The target was a Rieske domain-containing protein from Planctomycetota.

Target sequence: MSEFQRVASVDDIAPGERIAAIVDDVPVLVLRVGDNYYCIEDVCTHDGQPLTDGPLEGNEITCPRHGARFDVTSGAALSMPAFEAVPTYEVKIEDGAVLVSVT

Starting nanobody, numbered sequentially along the chain: DVQLVESGGGLVQPGGSLRLSCAYSGSISSIKYIDWYRQAPGKERELVAGIDVASIAAADSTNYADSVKGRFTISRDSAKNTVYLQMNSLKPEDTAVYYCNALVKRGGYPYNYWGQGTQVTVSS

The predicted pose of the binder on its target:
């Protein structure tokens, strides 16, 4: 059962940027790529550190500590040292509100 | 910490009106949005309406679910630290527990606080 809650308005996140949020005790990043919004768990699967400040280029976020790259649309690990995908979560837009469900 | 107290729920006939209140207190200077959600029995919780309470603009920035546009109006009284949901032209499908939610920006990221909810029942 999905329980969505607001984390931002669409204009709170500039294109190519992200915000960190806590949704039901899960730390997440909500990322804007073009006019699309994505949500991943705010964790590098290599070392457990946050991806919060990682460079975002296109659909790829880079872990700021060791350079592991992840596809933000699917969570896929794209380069060493990470092997495992980061969890992704559903995002929906309602009247300009950005909502996330981690359930 | 932020506390939220909802009031104004009750039983009303179809076509009737109710006004819900959400009084907020505590560390309120960090609140960005006050949102109303509702959850009907056996259904997912849904966002109904929201308002930006941090803005100093002359006109409030608000948002509504499509199902309530034109019938519900969210507003605020900053002097009373209260957000209102005026619900007009009520229908049986509006029956739900209504929750107030405060989205607080703390330490650089959003964090949500929830009230306990108030029951709205629309029945003939």

All structures and binding outcomes here were computed, and none were measured.

## Candidate 1: Y109D and P110Q

The Y109D/P110Q variant's predicted affinity was far higher than that of the starting design. In the binder's CDR3 loop, Y109 had rested against target A20, A21 and I22, whereas aspartate only grazed A20. Q110 kept proline's contact with target A21 and added a hydrogen bond to the backbone of V7. The comparison could not separate the two edits, and both went forward in the incumbent, the best design so far.

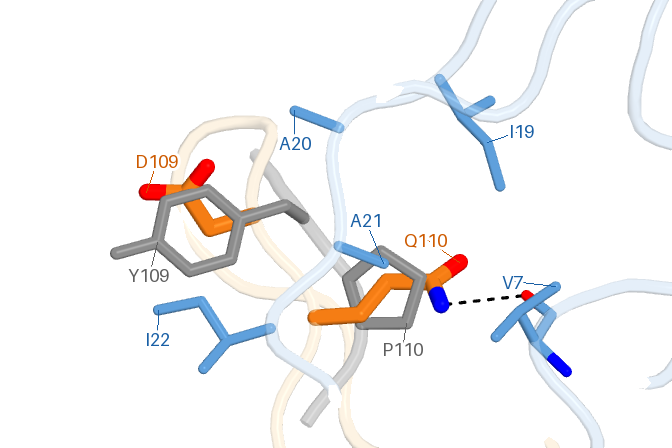
Y109D and P110Q beside target V7 and I19 to I22, with old side chains gray, new ones orange and target residues blue. Dashes in these pictures mark polar contacts in a single prediction; the text follows the consensus of the predictions, so the two can differ.

## Candidate 2: G50L and N112R

Carrying G50L and N112R, the binder fell far short of the incumbent in predicted binding. G50 in CDR2 had lightly touched target R6, and N112 in CDR3 had brushed Q5, R6 and I22. The variant had no reliable modelled pose, so crowding or charge repulsion around R6 was only a possible explanation.

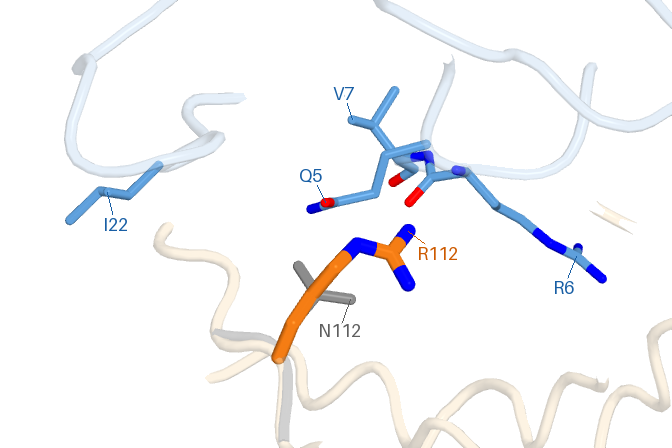
N112R overlaid on the earlier design's pose, with target Q5, R6, V7 and I22.

## Candidate 3: Y33S

Bearing Y33S in CDR1, the binder was expected to bind with about unchanged strength. The tyrosine had lain against target R6 and A8 and hydrogen-bonded to S9 and D12. Serine bonded to R6 instead, while binder D52 gained a salt bridge to R6 and a hydrogen bond to S9. These new links may have offset the missing ring and a few contacts lost elsewhere. The incumbent kept Y33.

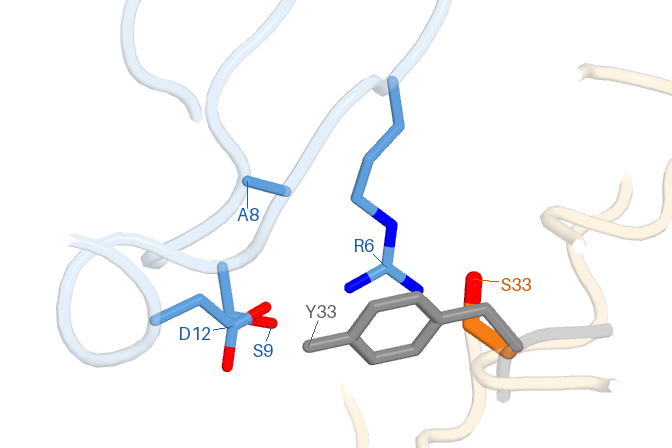
Y33S with target R6, A8, S9 and D12.

## Candidate 4: D35E and L103Y

The D35E/L103Y variant's predicted affinity decreased sharply. D35 in CDR1 had formed a salt bridge with target R6, and L103 in CDR3 had nestled against R6 and V7. The new complex could not be modelled with confidence. Glutamate preserved the negative charge, but both replacements were larger and may not have fitted around the arginine.

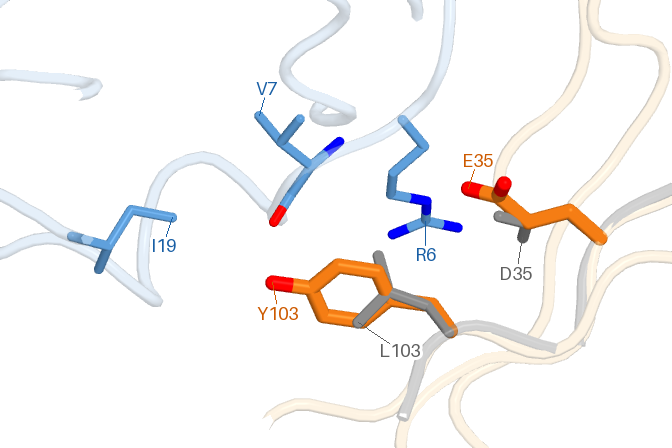
D35E and L103Y overlaid on the earlier design's pose, with target R6, V7 and I19.

## Candidate 5: I51W and K105Y

The I51W/K105Y variant showed greatly reduced binding in the prediction. Position 51 in CDR2 only skimmed target R6 with either side chain. In CDR3, K105 had grazed target D12, while tyrosine found no steady partner. Binder E44 also lost its packing with target M1, as did binder L103 with R6. These modest changes did not readily explain so large a drop.

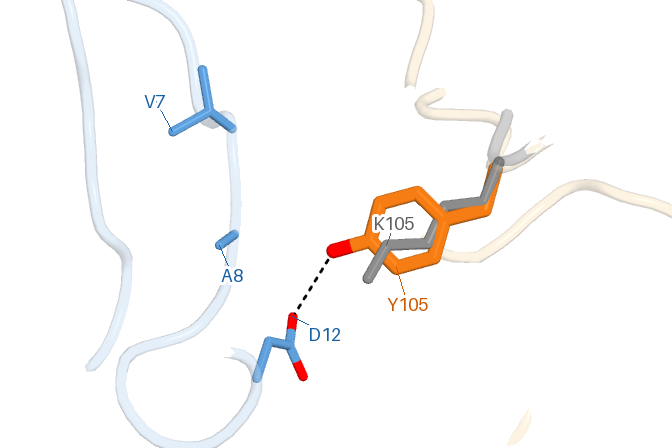
K105Y with target V7, A8 and D12.

## Candidate 6: D35N

With D35N alone, the binder was predicted to bind far less strongly, and no dependable pose emerged. Asparagine is nearly the same size as aspartate but is neutral, so it could not preserve the salt bridge to target R6. This single edit suggested that the charge at binder position 35 was central to the interface.

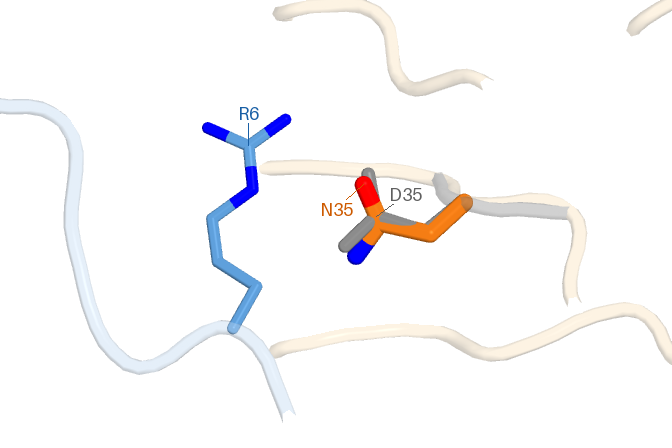
D35N overlaid on the earlier design's pose, with target R6.

## Candidate 7: Y33D and K105I

The Y33D/K105I variant's computed affinity was much lower than the incumbent's, and its placement on the target was uncertain. Binder Y33 had hydrogen-bonded to target S9 and D12, with binder K105 also near D12. Adding a negative charge and removing a positive one beside that acidic residue may have created repulsion.

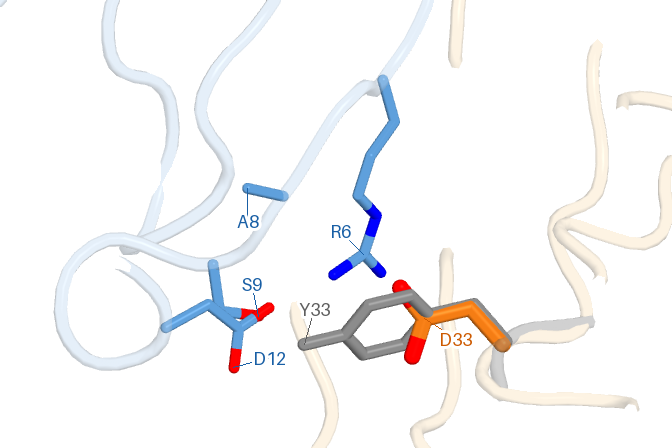
Y33D overlaid on the earlier design's pose, with target R6, A8, S9 and D12.

## Candidate 8: K32Y

The binder carrying K32Y in CDR1 underperformed the incumbent in predicted binding. Lysine had just reached target D12, whereas tyrosine made no consistent contact, and neighboring Y33 lost its packing with target A8. Gains by binder Y111 and N112 at target I22, Q5 and R6 did not make up the difference. The lysine may have helped by attracting D12, since opposite charges need not touch closely to interact.

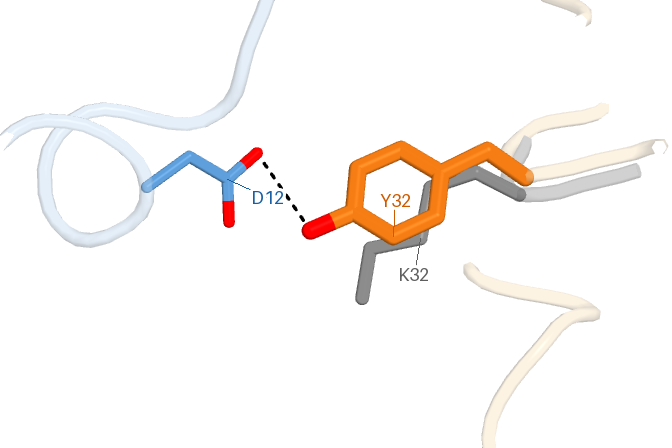
K32Y with target D12.

## Candidate 9: Y33F and D35E

Bearing Y33F and D35E, the binder was expected to bind much less strongly, and it had no convincing pose. Phenylalanine lacked the hydroxyl that had let Y33 bond to target S9 and D12, while glutamate lengthened the side chain paired with R6. D35E had now appeared in two steep declines, which made it a suspect, although neither isolated it.

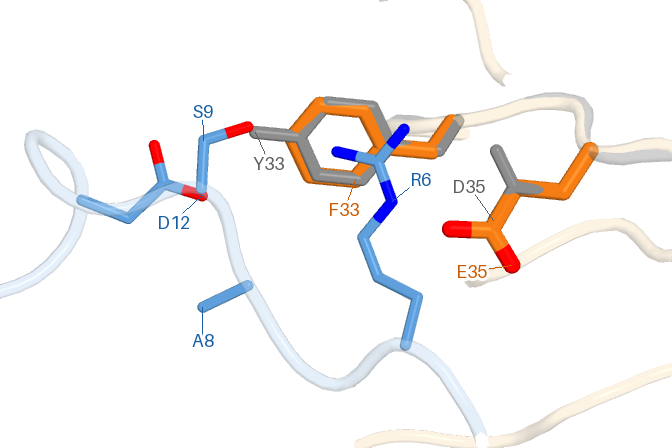
Y33F and D35E overlaid on the earlier design's pose, with target R6, A8, S9 and D12.

## Candidate 10: L103Q and Q110F

The L103Q/Q110F variant's predicted affinity was roughly maintained. Binder Q103 gave up leucine's packing with target R6 but stayed against V7, taking over the hydrogen bond to its backbone from binder Q110. F110 lay against target I19 and A21 and made backbone hydrogen bonds with A20 and I22. The gains and losses apparently balanced, and neither edit was kept.

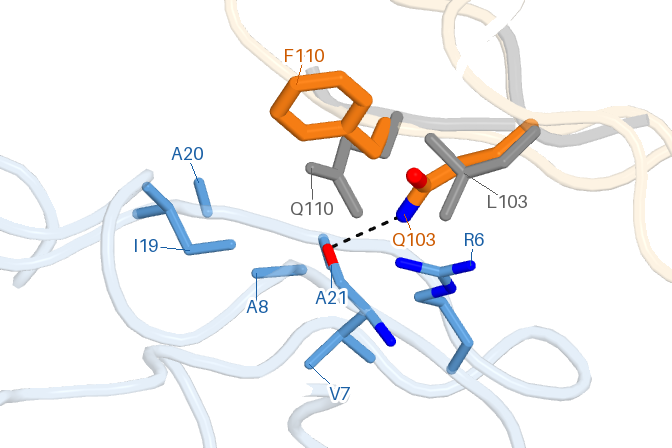
L103Q and Q110F with target R6 to A8 and I19 to A21.

## Candidate 11: D35K and N112D

The D35K/N112D variant showed severely reduced predicted binding, with no trustworthy pose. D35K turned the salt-bridge partner of target R6 into a like charge, which probably repelled it. N112D added an acid where the binder had lightly met target Q5, R6 and I22, but its own effect could not be separated.

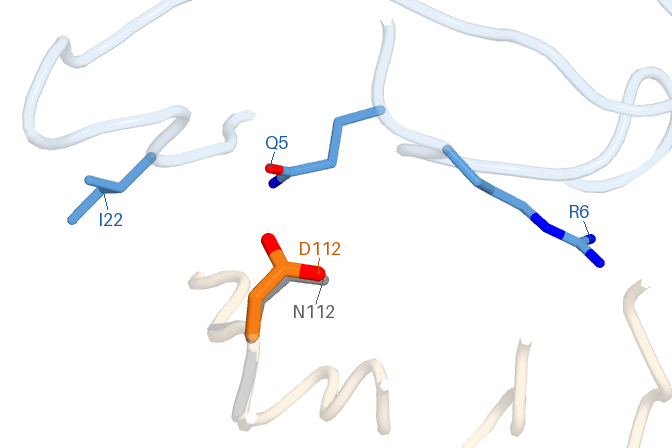
N112D overlaid on the earlier design's pose, with target Q5, R6 and I22.

## Candidate 12: Y33F and G50E

Once edited by Y33F and G50E, the binder was predicted to hold the target far less strongly. An acid near target R6 might look attractive, but glutamate needs much more room than glycine. Crowding there, or losing the binder's Y33 hydroxyl beside target S9 and D12, could have been responsible. The pose was too uncertain to tell.

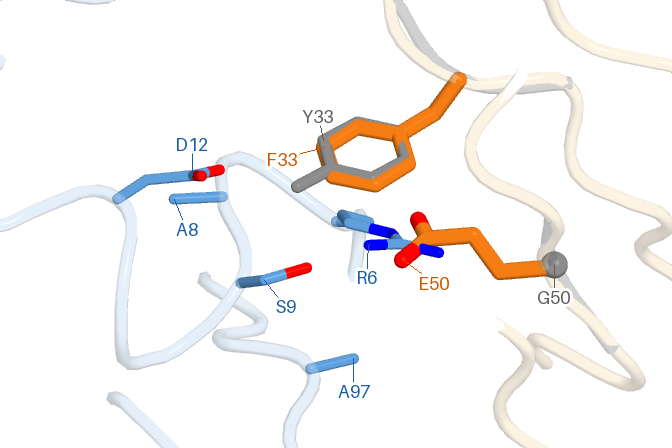
Y33F and G50E overlaid on the earlier design's pose, with target R6, S9, D12 and A97.

## Candidate 13: D109Y

The D109Y variant's predicted affinity was higher than the incumbent's. Where aspartate had only grazed target A20, the restored tyrosine covered A20, A21 and I22, a nonpolar stretch that probably suited a ring better than a charge. Binder Q110 lost its hydrogen bond to target V7 but gained a backbone bond with A20, and binder Y111 and N112 settled against I22 and Q5, respectively.

This became the incumbent. It differed from the start only by P110Q, so that edit alone was enough for a large predicted gain. Unlike proline, glutamine has a backbone NH and more flexibility, which may have helped the loop meet the target strand.

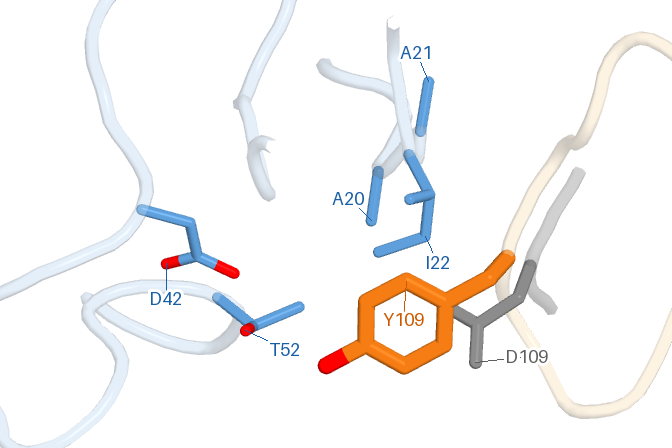
D109Y with target A20, A21, I22, D42 and T52.

## Candidate 14: G50D and L103S

Carrying G50D and L103S, the binder trailed far behind the incumbent in modelled binding. D50 did form a salt bridge with target R6, but the small S103 lost leucine's packing with V7. Binder Y33 and N63 also lost their respective hydrogen bonds to target S9 and R6, and binder L47 shifted its contact from L99 to R6. The extra salt bridge apparently could not repay the disruption around it.

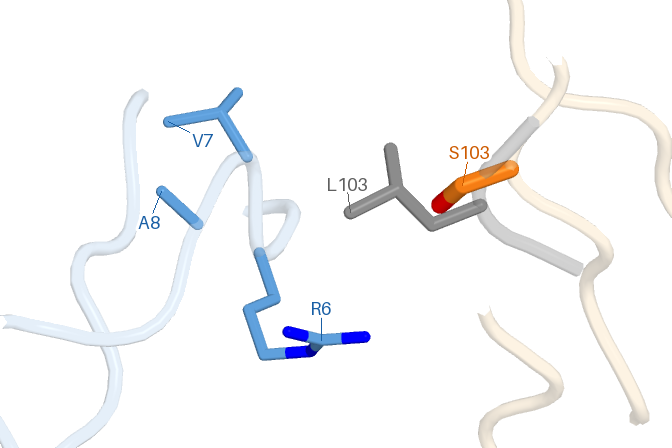
L103S with target R6, V7 and A8.

## Candidate 15: G108A and Q110M

Bearing G108A and Q110M in CDR3, the binder was expected to bind more strongly. A108, like glycine, only brushed target A20. M110 retained backbone hydrogen bonds with target A20 and I22 and extended the side-chain packing from A21 to I19, a plausible match for nonpolar methionine. Binder Y109 also reached target P27, L103 regained R6, and N112 hydrogen-bonded to Q5. Both edits entered the incumbent, with their separate contributions unresolved.

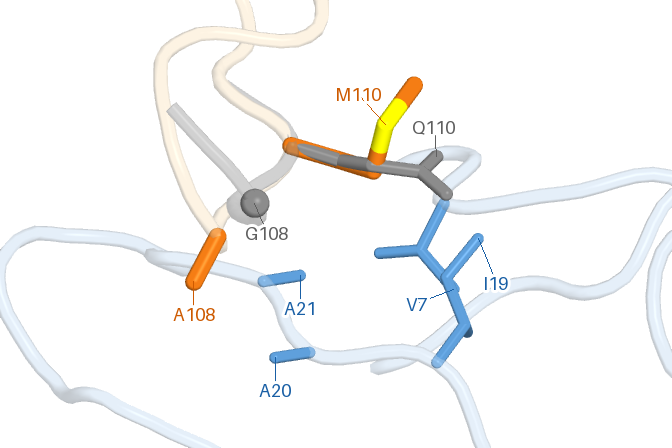
G108A and Q110M with target V7, I19, A20 and A21.

## Candidate 16: A108F

The A108F variant's computed affinity stayed about the same. Despite its size, phenylalanine made only the glancing contact with target A20 that alanine had made. This position seemed to sit at the rim of the interface, with room for a ring but little for it to grip. The incumbent kept A108.

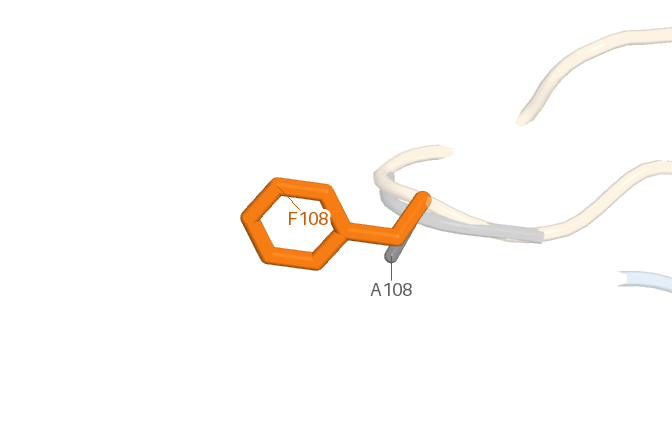
A108F, with no target residue close enough to be drawn.

## Candidate 17: D35P and G50K

The D35P/G50K variant showed much weaker predicted binding and could not be placed reliably. Proline removed the acid that had paired with target R6, while lysine put bulk and positive charge near the same arginine. Either could have spoiled the site, and proline may also have strained the binder's backbone.

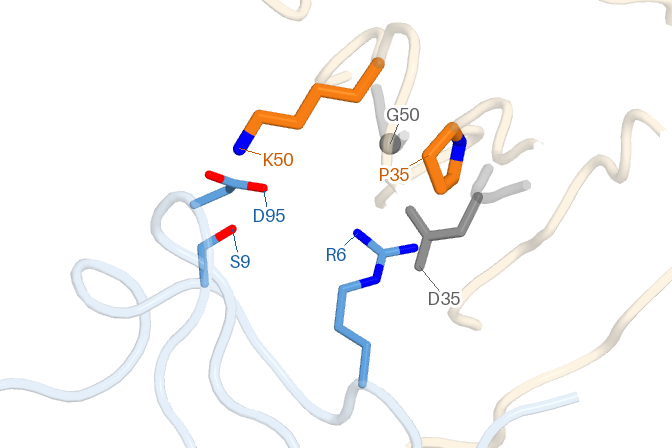
D35P and G50K with target R6, S9 and D95.

## Candidate 18: Y109D and Y111N

With Y109D and Y111N in CDR3, the binder was predicted to bind less strongly. The incumbent's Y109 had spanned target A20, A21, I22 and P27 and hydrogen-bonded to D42 and T52. Aspartate kept only I22. Binder N111 still touched I22 as tyrosine had, but neighboring N112 lost its packing with target Q5 and its bond to the R6 backbone. The decline fitted the earlier preference for tyrosine at 109, though Y111N may have contributed.

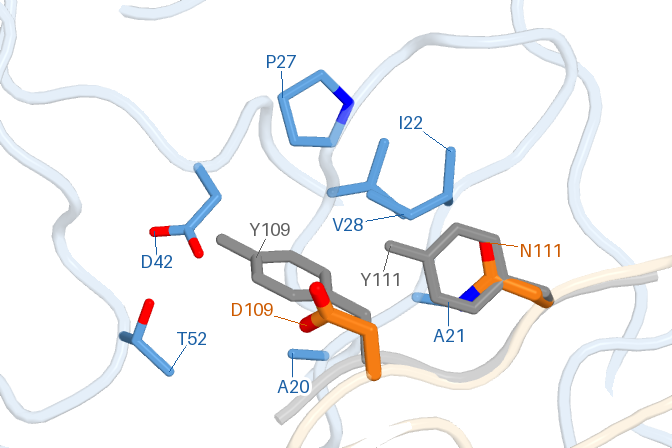
Y109D and Y111N with target A20 to I22, P27, D42 and T52.

## The final design

The best design overall was candidate 15, which differed from the start by G108A and P110M. It had a confidently modelled interface and far better predicted binding than the starting nanobody.

Final sequence: DVQLVESGGGLVQPGGSLRLSCAYSGSISSIKYIDWYRQAPGKERELVAGIDVASIAAADSTNYADSVKGRFTISRDSAKNTVYLQMNSLKPEDTAVYYCNALVKRGAYMYNYWGQGTQVTVSS

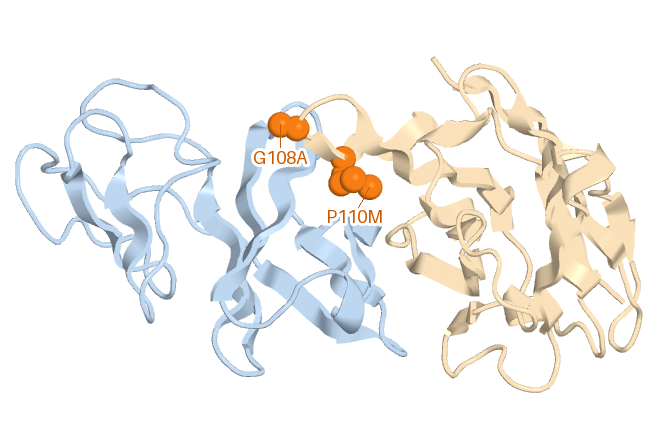
The whole final complex, with the target pale blue, the binder pale orange and the side chains changed by G108A and P110M as orange spheres.

## What this target wants

The predictions favored a close fit around target R6, with aspartate at binder position 35 supplying the salt bridge. Binder Y33, N63 and L103 surrounded the same arginine, although Y33S was tolerated, as was L103Q alongside Q110F. Glycine looked safest at 50, since every pair of edits that replaced it fared far worse. Framework residues also contributed contacts, including salt bridges from binder R45 to target E3 and from binder K69 to target D95, but these were never varied.

Along target I19 to I22, the predictions favored tyrosine at binder position 109 and a residue at 110 that could pair backbone to backbone with the strand. Glutamine beat proline there, and methionine together with A108 did best. Further bulk at 108 added nothing.

The predictions argued against neutralizing binder D35, putting aspartate at 109 or trading K32 for tyrosine near target D12. Less directly, the paired edits warned against adding bulk or positive charge around target R6 and against making the binder more negative beside D12.